A tyrosine on one of the target's strands offers a binder both a ring to lean against and a hydroxyl to hydrogen bond with. Around it in this archaeal DUF1579 domain-containing protein lie hydrophobic side chains, bordered by loops bearing glycines and charged residues. Our binder is a nanobody, numbered sequentially rather than by an antibody convention.

Target: MVNAESTINRLTGEWSVSMKFSMEGGVAKGRGTAVGRSIALGRGVQFVLKGNLEGIGTYEDNSLVAYDAEEDTICLFTVTSMGVVHTRTGRYEGGDTLVMRWSGRLRGRPAEEEITVSLFSEDAFAIRQVVRVDGTITTIGEYQYQRSGHGVLEEPVPTFA

Starting nanobody: QVQLQESGGGSVQAGGSLRLSCVASGSFLGFYSVDWYRQAPGKQRELVAGILTNGDTNYGDFVKGRFTISRDNAKNTVYLQMDSLKPEDTAVYYCAAELEFEGVLSNKYWGHGTQVTVSS

Computed backbone of the complex, before any changes:
């Protein structure tokens, strides 16, 4: 049976990524690599993206994603090189799609973010990010991930004392 | 990372004009909102003018129609046209840039400044 935790664990392994951000100032494109590592004995995934965006520069995204079974909630905590420190949450509605949201403020104005992860296969997934400020879409981020290398992590699962 | 360099400062008589330039390298300035600030000796740094990525502009109250901010993305440059200059406009002028990305603002990136001196 496919469940939230098994779906999240499909992010493990090594990935190449192409990125496209549609913003008010134009379109920025980029490429990168990512590594998903299983953590807490399979209870979550640490996902680290490193890349470069044309016209912007080096970009890093460090995320921790897990499923809170008591609340039936997917939690995604993210820190980026651009200063994002967001917790995004959503429910697993079944299938190969994860939707997570954050709300807060940008420059004192209400802001919202929706992250959609679409898992096409064991070797490919996409992320669509939509950012609204004061009800208006200001950013659409599109990530296309393809599994790379040998696709299998050989490193031990991290432990905490 | 965006690096900003101001130019176009100098000395001018009251009533004169100067055009400041803020040239970016390492990034495309069209993805950034850009502000001009100034700081006179012993004073706090204050906003002079700003231009958003969509082209919208704003000005500090003291500008009173005398200055115009503009953007030329082909030259990766933001300009401040300063007309009807007054001695009280004497200051170091700085450009600064911020990127709105993934729902947050980047840190503000600053240029090194250019001196403007207006003599009476």
């Amino acid at each position: 049976m496919v469940n939230a935790e098994s779906t999240i664990n499909r992010l493990t392994g090594e990935w190449s990524v192409s990125m496209k951000f549609s913003m008010e100032g134009g379109v920025a494109k980029g490429r990168g690599t990512a590594v998903g590592r299983s953590i807490a004995l399979g209870r979550g995934v640490q996902f680290v993206l490193k890349g470069n965006l044309e016209g912007i520069g080096t970009y890093e995204d460090n995320s921790l994603v897990a499923y809170d079974a008591e609340e039936d909630t997917i939690c995604l905590f993210t820190v980026t090189s651009m200063g994002v420190v967001h917790t995004r949450t959503g429910r697993y509605e079944g299938g190969d799609t994860l939707v997570m949201r954050w709300s807060g403020r940008l420059r004192g104005r209400p802001a919202e973010e929706e992250i959609t992860v679409s898992l096409f296969s064991e070797d490919a997934f996409a992320i669509r990010q939509v950012v609204r400020v004061d009800g208006t879409i200001t950013t659409i981020g599109e990530y296309q991930y393809q599994r790379s290398g040998h696709g299998v992590l050989e490193e031990p699962v991290p432990t905490f004392a | 990372q965006v690096q900003l360099q101001e130019s176009g400062g100098g000395s001018v008589q009251a009533g004169g004009s100067l055009r400041l330039s803020c040239v970016a390298s390492g990034s495309f300035l069209g993805f950034y909102s850009v502000d001009w600030y100034r700081q006179a000796p012993g004073k706090q740094r204050e906003l002079v003018a700003g231009i958003l990525t969509n082209g919208d502009t704003n000005y500090g109250d003291f500008v009173k129609g005398r200055f115009t901010i503009s953007r030329d993305n082909a030259k990766n440059t933001v300009y401040l046209q300063m007309d009807s200059l007054k001695p009280e406009d004497t200051a170091v002028y700085y450009c600064a840039a911020e990127l709105e990305f993934e729902g947050v603002l980047s840190n503000k990136y600053w240029g090194h400044g250019t001196q403007v001196t207006v003599s009476s």

All structures and binding effects here are computed, with no experimental measurement behind them. The tyrosine is target Y59, and at the start the binder's F101 and E102 both touch it. Each trial alters the parent sequence, meaning the best design so far.

## Trial 1: E102L

Is E102L, in CDR3, predicted to hold the target more firmly than the parent sequence does?

Result: No, about as firmly. Leucine keeps contact with target F21 and Q129 and removes a negative charge near target D61, but gives up hydrogen bonds to target Y59 and Y143. Gain and loss may cancel, and E102 stays.

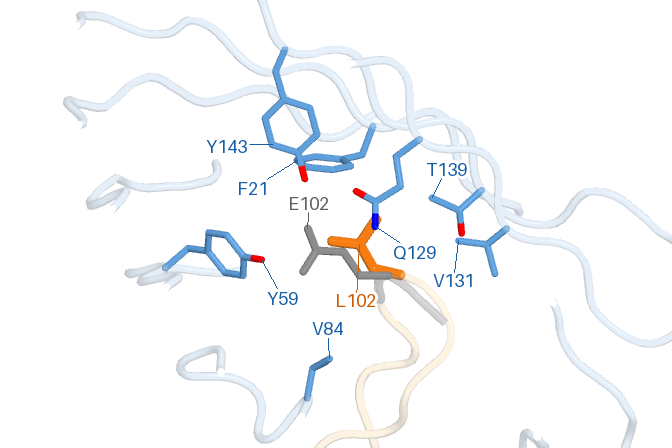
E102L near target F21, Y59, Q129 and Y143, with the old side chain gray, the new one orange and target residues blue. In every panel, a dashed line is a polar contact in that particular model; the text follows the consensus of the predictions, so the two can differ.

## Trial 2: N54G and S106T

Do N54G in CDR2 and S106T in CDR3 make a weaker predicted binder?

Result: No, binding is essentially unchanged. Binder position 54 only grazes target E24 either way, while threonine's extra methyl group brings position 106 against target M82. Both positions seem peripheral, and neither swap is kept.

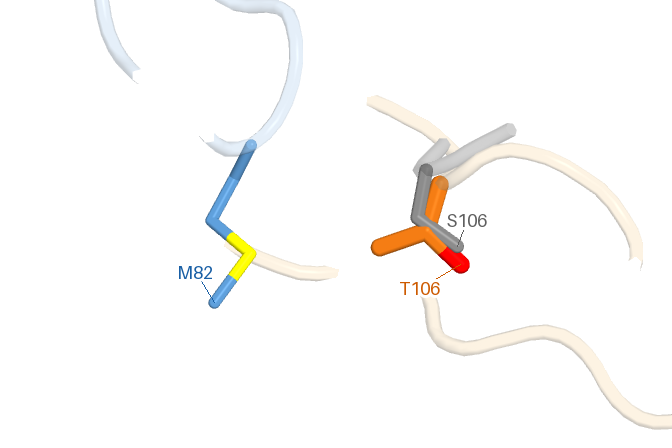
S106T beside target M82.

## Trial 3: G30R and E100D

Do G30R in CDR1 and E100D in CDR3 compromise predicted binding?

Result: No, they improve it. E100 rested on target L106 and hydrogen bonded to target T138. The shorter aspartate instead forms a salt bridge with target R107, though it lies near the like-charged target E24. Binder R30 only brushes the target, and binder E102 loses its bonds to target Y59 and Y143 and nears target E113.

The salt bridge is a plausible cause, but neither swap is tested alone. Both enter the parent sequence.

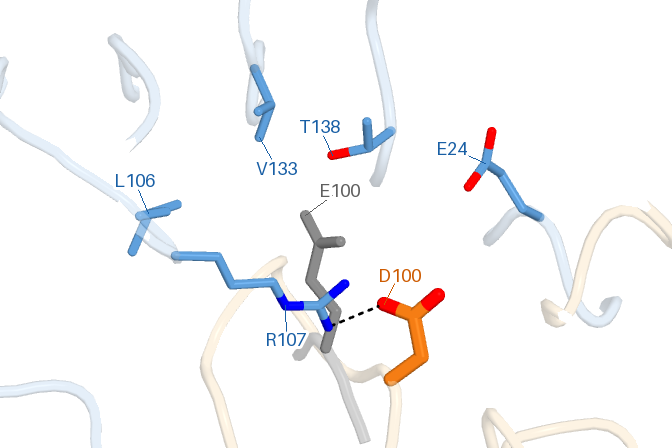
E100D among target E24, L106, R107 and T138.

## Trial 4: F31W

What about F31W in CDR1: is the target expected to be bound more firmly?

Result: No, less firmly. Binder F31 lies across target M23, the G25 to A28 stretch, G55 and I56. Tryptophan keeps all but G55, so the contacts explain little. Its larger ring may fit this backbone-rich surface less comfortably. F31 stays.

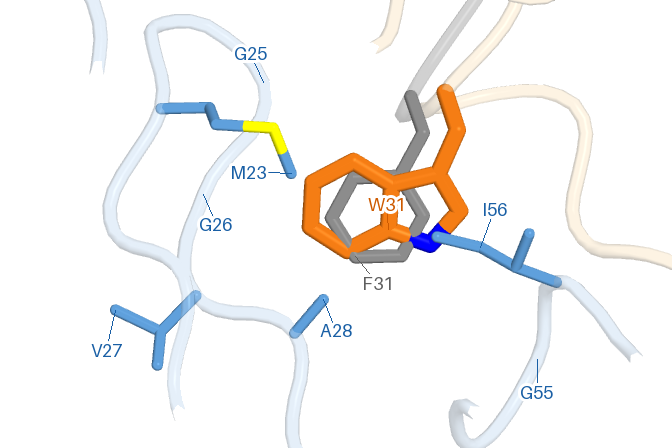
F31W against target M23, G25 to A28, G55 and I56.

## Trial 5: F31S

Does F31S make the nanobody a weaker binder in the model?

Result: Yes, far weaker. No reliable bound arrangement emerges, so serine's contacts cannot be described. A small polar side chain presumably cannot cover the surface that phenylalanine does, and the swap is dropped.

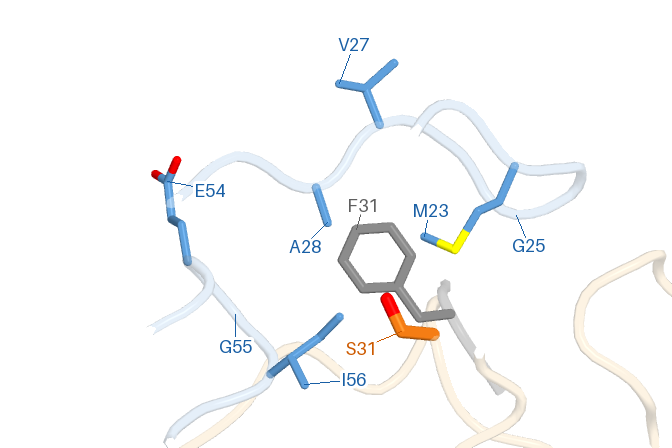
F31S with target M23, V27, A28 and I56.

## Trial 6: F28Y and F101L

Do F28Y in CDR1 and F101L in CDR3 compromise computed binding?

Result: No, they roughly match the parent sequence. Binder Y28 keeps phenylalanine's contacts with target E54 and G55, including a backbone hydrogen bond that needs no particular side chain. L101 loses target I56 but still reaches F21, M23, L53, Y59 and M82, and binder E102 regains its bond to target Y59. Leucine seems to fill enough of the pocket here, but neither swap is adopted.

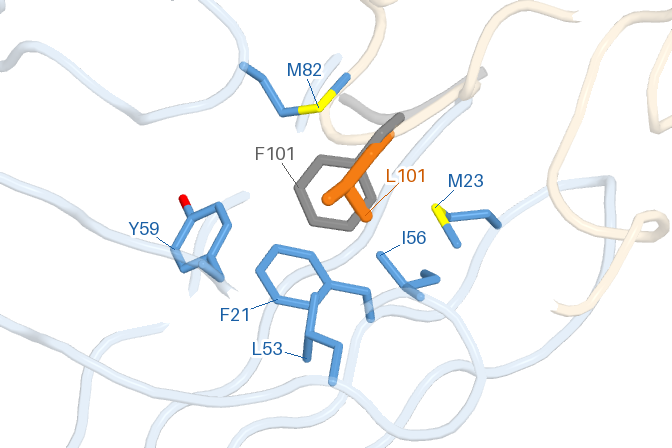
F101L among target F21, M23, L53, I56, Y59 and M82.

## Trial 7: E102Q

Would you expect E102Q to give a firmer predicted hold on the target?

Result: Yes, a firmer one. Glutamine keeps the contact with target F21 and the hydrogen bond to target Q129, trades target V84 for T139, and ends the repulsion with target E113. Binder S27 also gains a bond to the backbone of target G55.

Leucine removed the charge in an earlier parent without benefit, so the advantage probably lies in being neutral while still able to hydrogen bond. Q102 is carried forward.

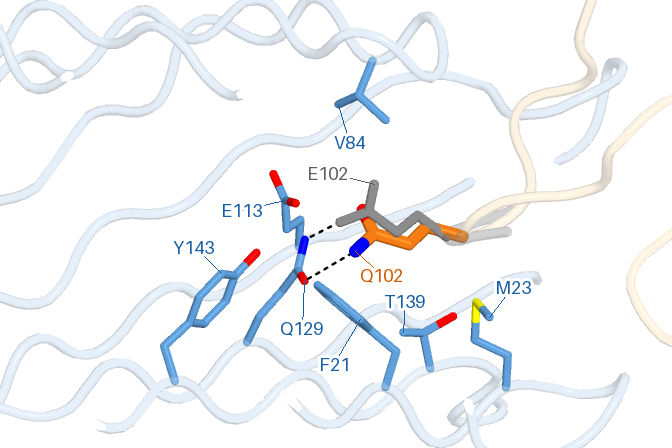
E102Q near target F21, E113, Q129 and T139.

## Trial 8: D100W

Does D100W weaken predicted binding?

Result: Yes, greatly. Tryptophan rests against target R107 and V133 and removes the charge near target E24, but forfeits the salt bridge to R107. Binder Q102 also loses target T139 while gaining a bond to target Y59. Added bulk apparently cannot replace a small acid here, so D100 stays.

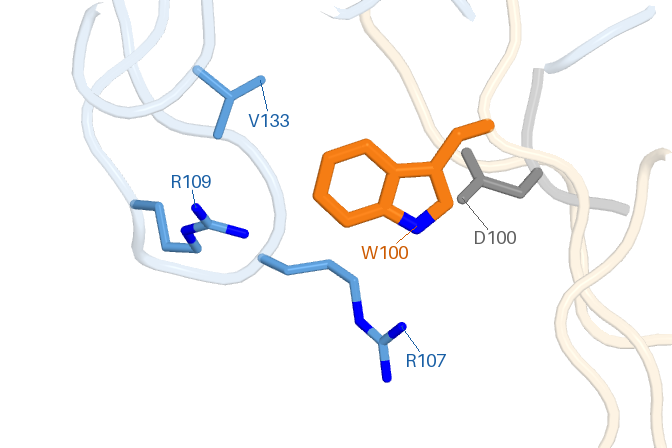
D100W beside target R107, R109 and V133.

## Trial 9: S27V

Does S27V, in CDR1, compromise binding in the model?

Result: No, it is about level with the parent sequence. Serine's hydrogen bond to the backbone of target G55 disappears, and valine only skims target G55 and I56. That bond seems worth little, perhaps because water can satisfy the same groups. S27 remains.

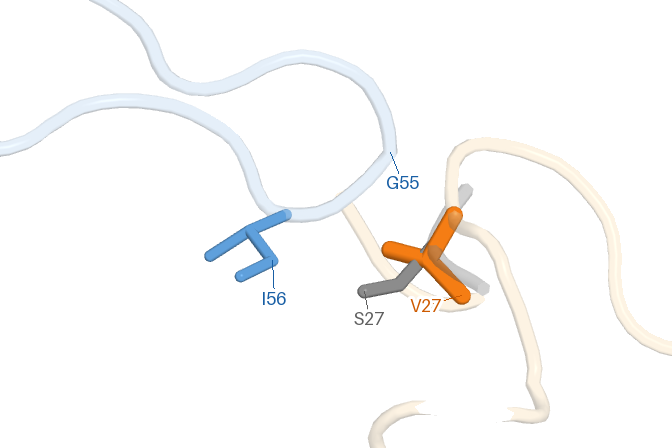
S27V beside target G55 and I56.

## Trial 10: F101L and Q102L

Are F101L and Q102L together predicted to grip the target more firmly?

Result: No, far less firmly. L101 retains target F21, M23 and M82 but now misses L53, I56 and Y59. L102 gains target V131 and loses the hydrogen bond to target Q129.

Each leucine appeared earlier without evident harm. This time, though, L102 replaces the more favorable glutamine, and the neighboring swaps together may unseat the loop. Neither can be blamed alone, and both are discarded.

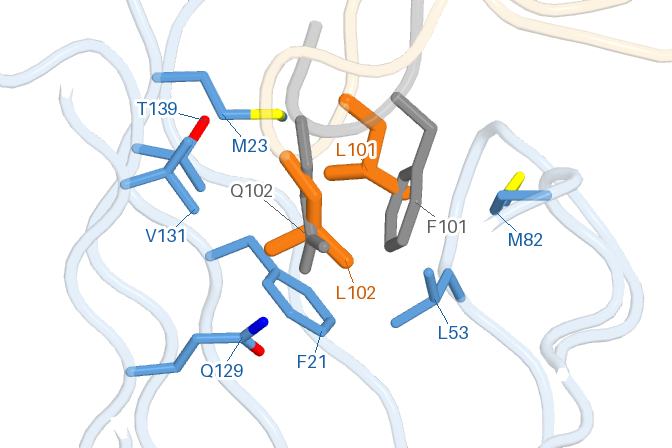
F101L and Q102L among target F21, M23, L53, M82, Q129 and V131.

## Trial 11: S27L

Does S27L make a weaker binder, as computed?

Result: No, binding is about the same. Leucine loses the hydrogen bond and hardly reaches target G55, while binder S106 settles against target M82. As with valine, a hydrophobic side chain seems to find little to bury here. The parent sequence stands.

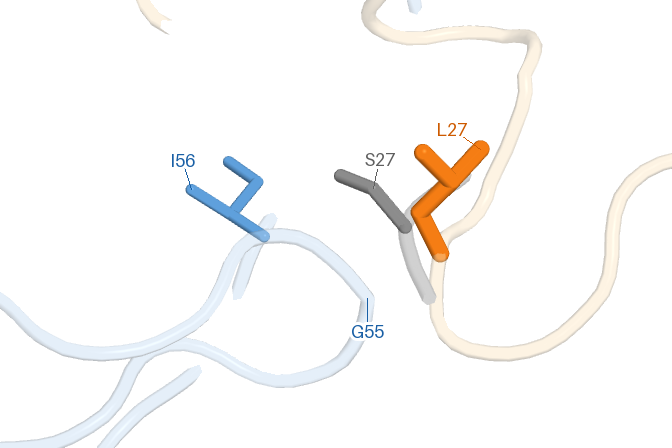
S27L near target G55 and I56.

## Trial 12: T53R and F101V

Do T53R in CDR2 and F101V compromise predicted binding?

Result: Yes, severely. Where threonine made only glancing contact, binder R53 lies against target M23 and hydrogen bonds to the backbone of target E24. V101, however, loses target L53, I56 and Y59, and binder F31 slips off target G25 and G26. An underfilled pocket is a likely explanation, though arginine's share is unknown. Neither swap is kept.

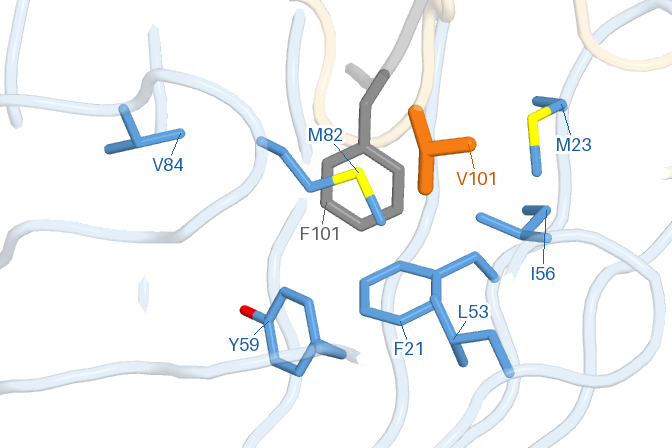
F101V among target F21, M23, L53, I56, Y59 and M82.

## Trial 13: G26H and R30W

With G26H and R30W in CDR1, is the modelled hold on the target any firmer?

Result: No, it is far weaker, and no dependable bound arrangement is found. In the parent sequence, binder G26 makes no lasting contact, while R30 now rests on target G25 and hydrogen bonds to the backbone of target V27. Losing that bond or glycine's flexibility could matter, but the contacts cannot decide. Both swaps are dropped.

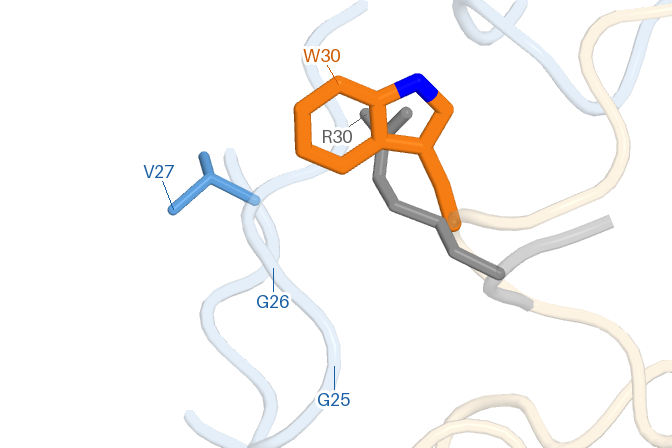
R30W beside target G25, G26 and V27.

## Trial 14: F31L and V104S

Do F31L in CDR1 and V104S in CDR3 yield a weaker predicted binder?

Result: Yes, much weaker. L31 keeps only target I56, leaving M23 and the G25 to A28 stretch. Valine at 104 sat against target G83, which serine merely grazes. The loss fits a need for a flat ring at 31, although V104S may contribute. The parent sequence is unchanged.

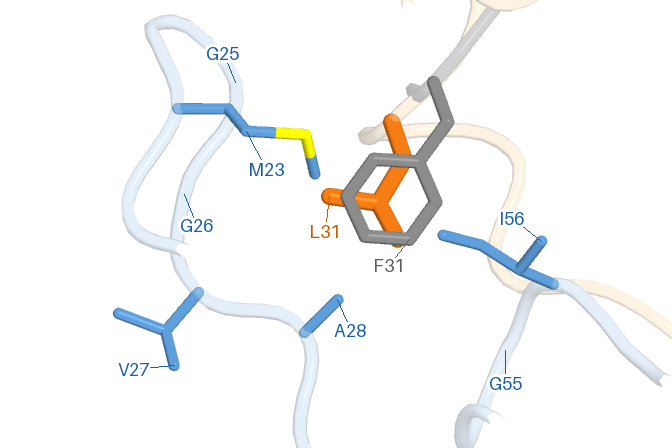
F31L with target M23, G25 to A28 and I56.

## Trial 15: G103Y

Does G103Y, in CDR3, compromise computed binding?

Result: No, it improves it. Glycine scarcely met target L106 and R107. Tyrosine lies against both, reaches target V133 and T138, and hydrogen bonds to target R109, while binder S27 loses its bond to target G55. The ring probably helps by covering unused surface, with a hydroxyl suited to the polar rim. Y103 is kept.

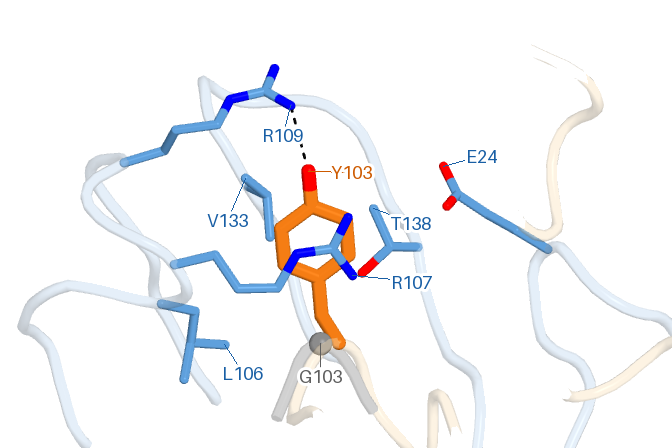
G103Y against target L106, R107, R109, V133 and T138.

## The resulting design

The best design overall carries G30R, E100D, E102Q and G103Y. It is predicted to bind far better than the starting nanobody, with a confidently modelled interface.

Final nanobody: QVQLQESGGGSVQAGGSLRLSCVASGSFLRFYSVDWYRQAPGKQRELVAGILTNGDTNYGDFVKGRFTISRDNAKNTVYLQMDSLKPEDTAVYYCAAELDFQYVLSNKYWGHGTQVTVSS

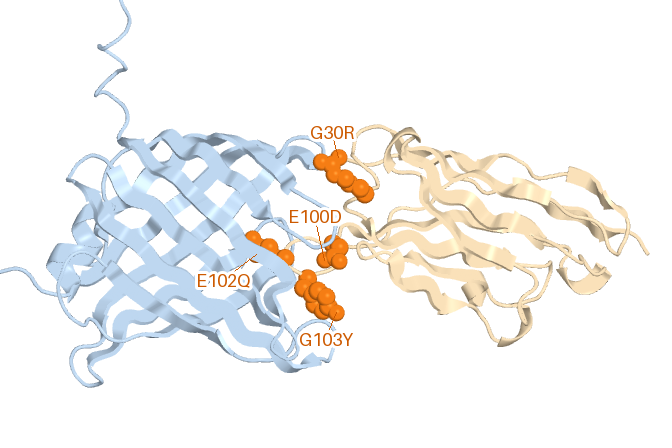
The final complex, with the target pale blue, the binder pale orange and side chains that differ from the start as orange spheres.

## What does this target want?

The predictions favor two phenylalanine anchors. Binder F31 covers target M23, G25 to A28 and I56, where tryptophan does worse and serine far worse. Binder F101 fills the pocket of target F21, M23, L53, I56, Y59 and M82. Leucine there is tolerated in one pairing, but designs that lose its reach to L53 and Y59 fare badly.

Around these anchors, the predictions favor a neutral hydrogen-bonding side chain at binder 102 facing target Q129, and tyrosine at 103 spanning target L106, R107, R109, V133 and T138. They also favor a small acid at 100 facing target R107 and arginine at 30 beside the target's glycine loop, though these are supported as a pair. The swaps tried at binder 27, 28, 54 and 106 appear to matter little.

The models suggest avoiding smaller anchors, tryptophan in place of D100, a negative charge at 102, and bulky swaps at binder 26 and 30 together.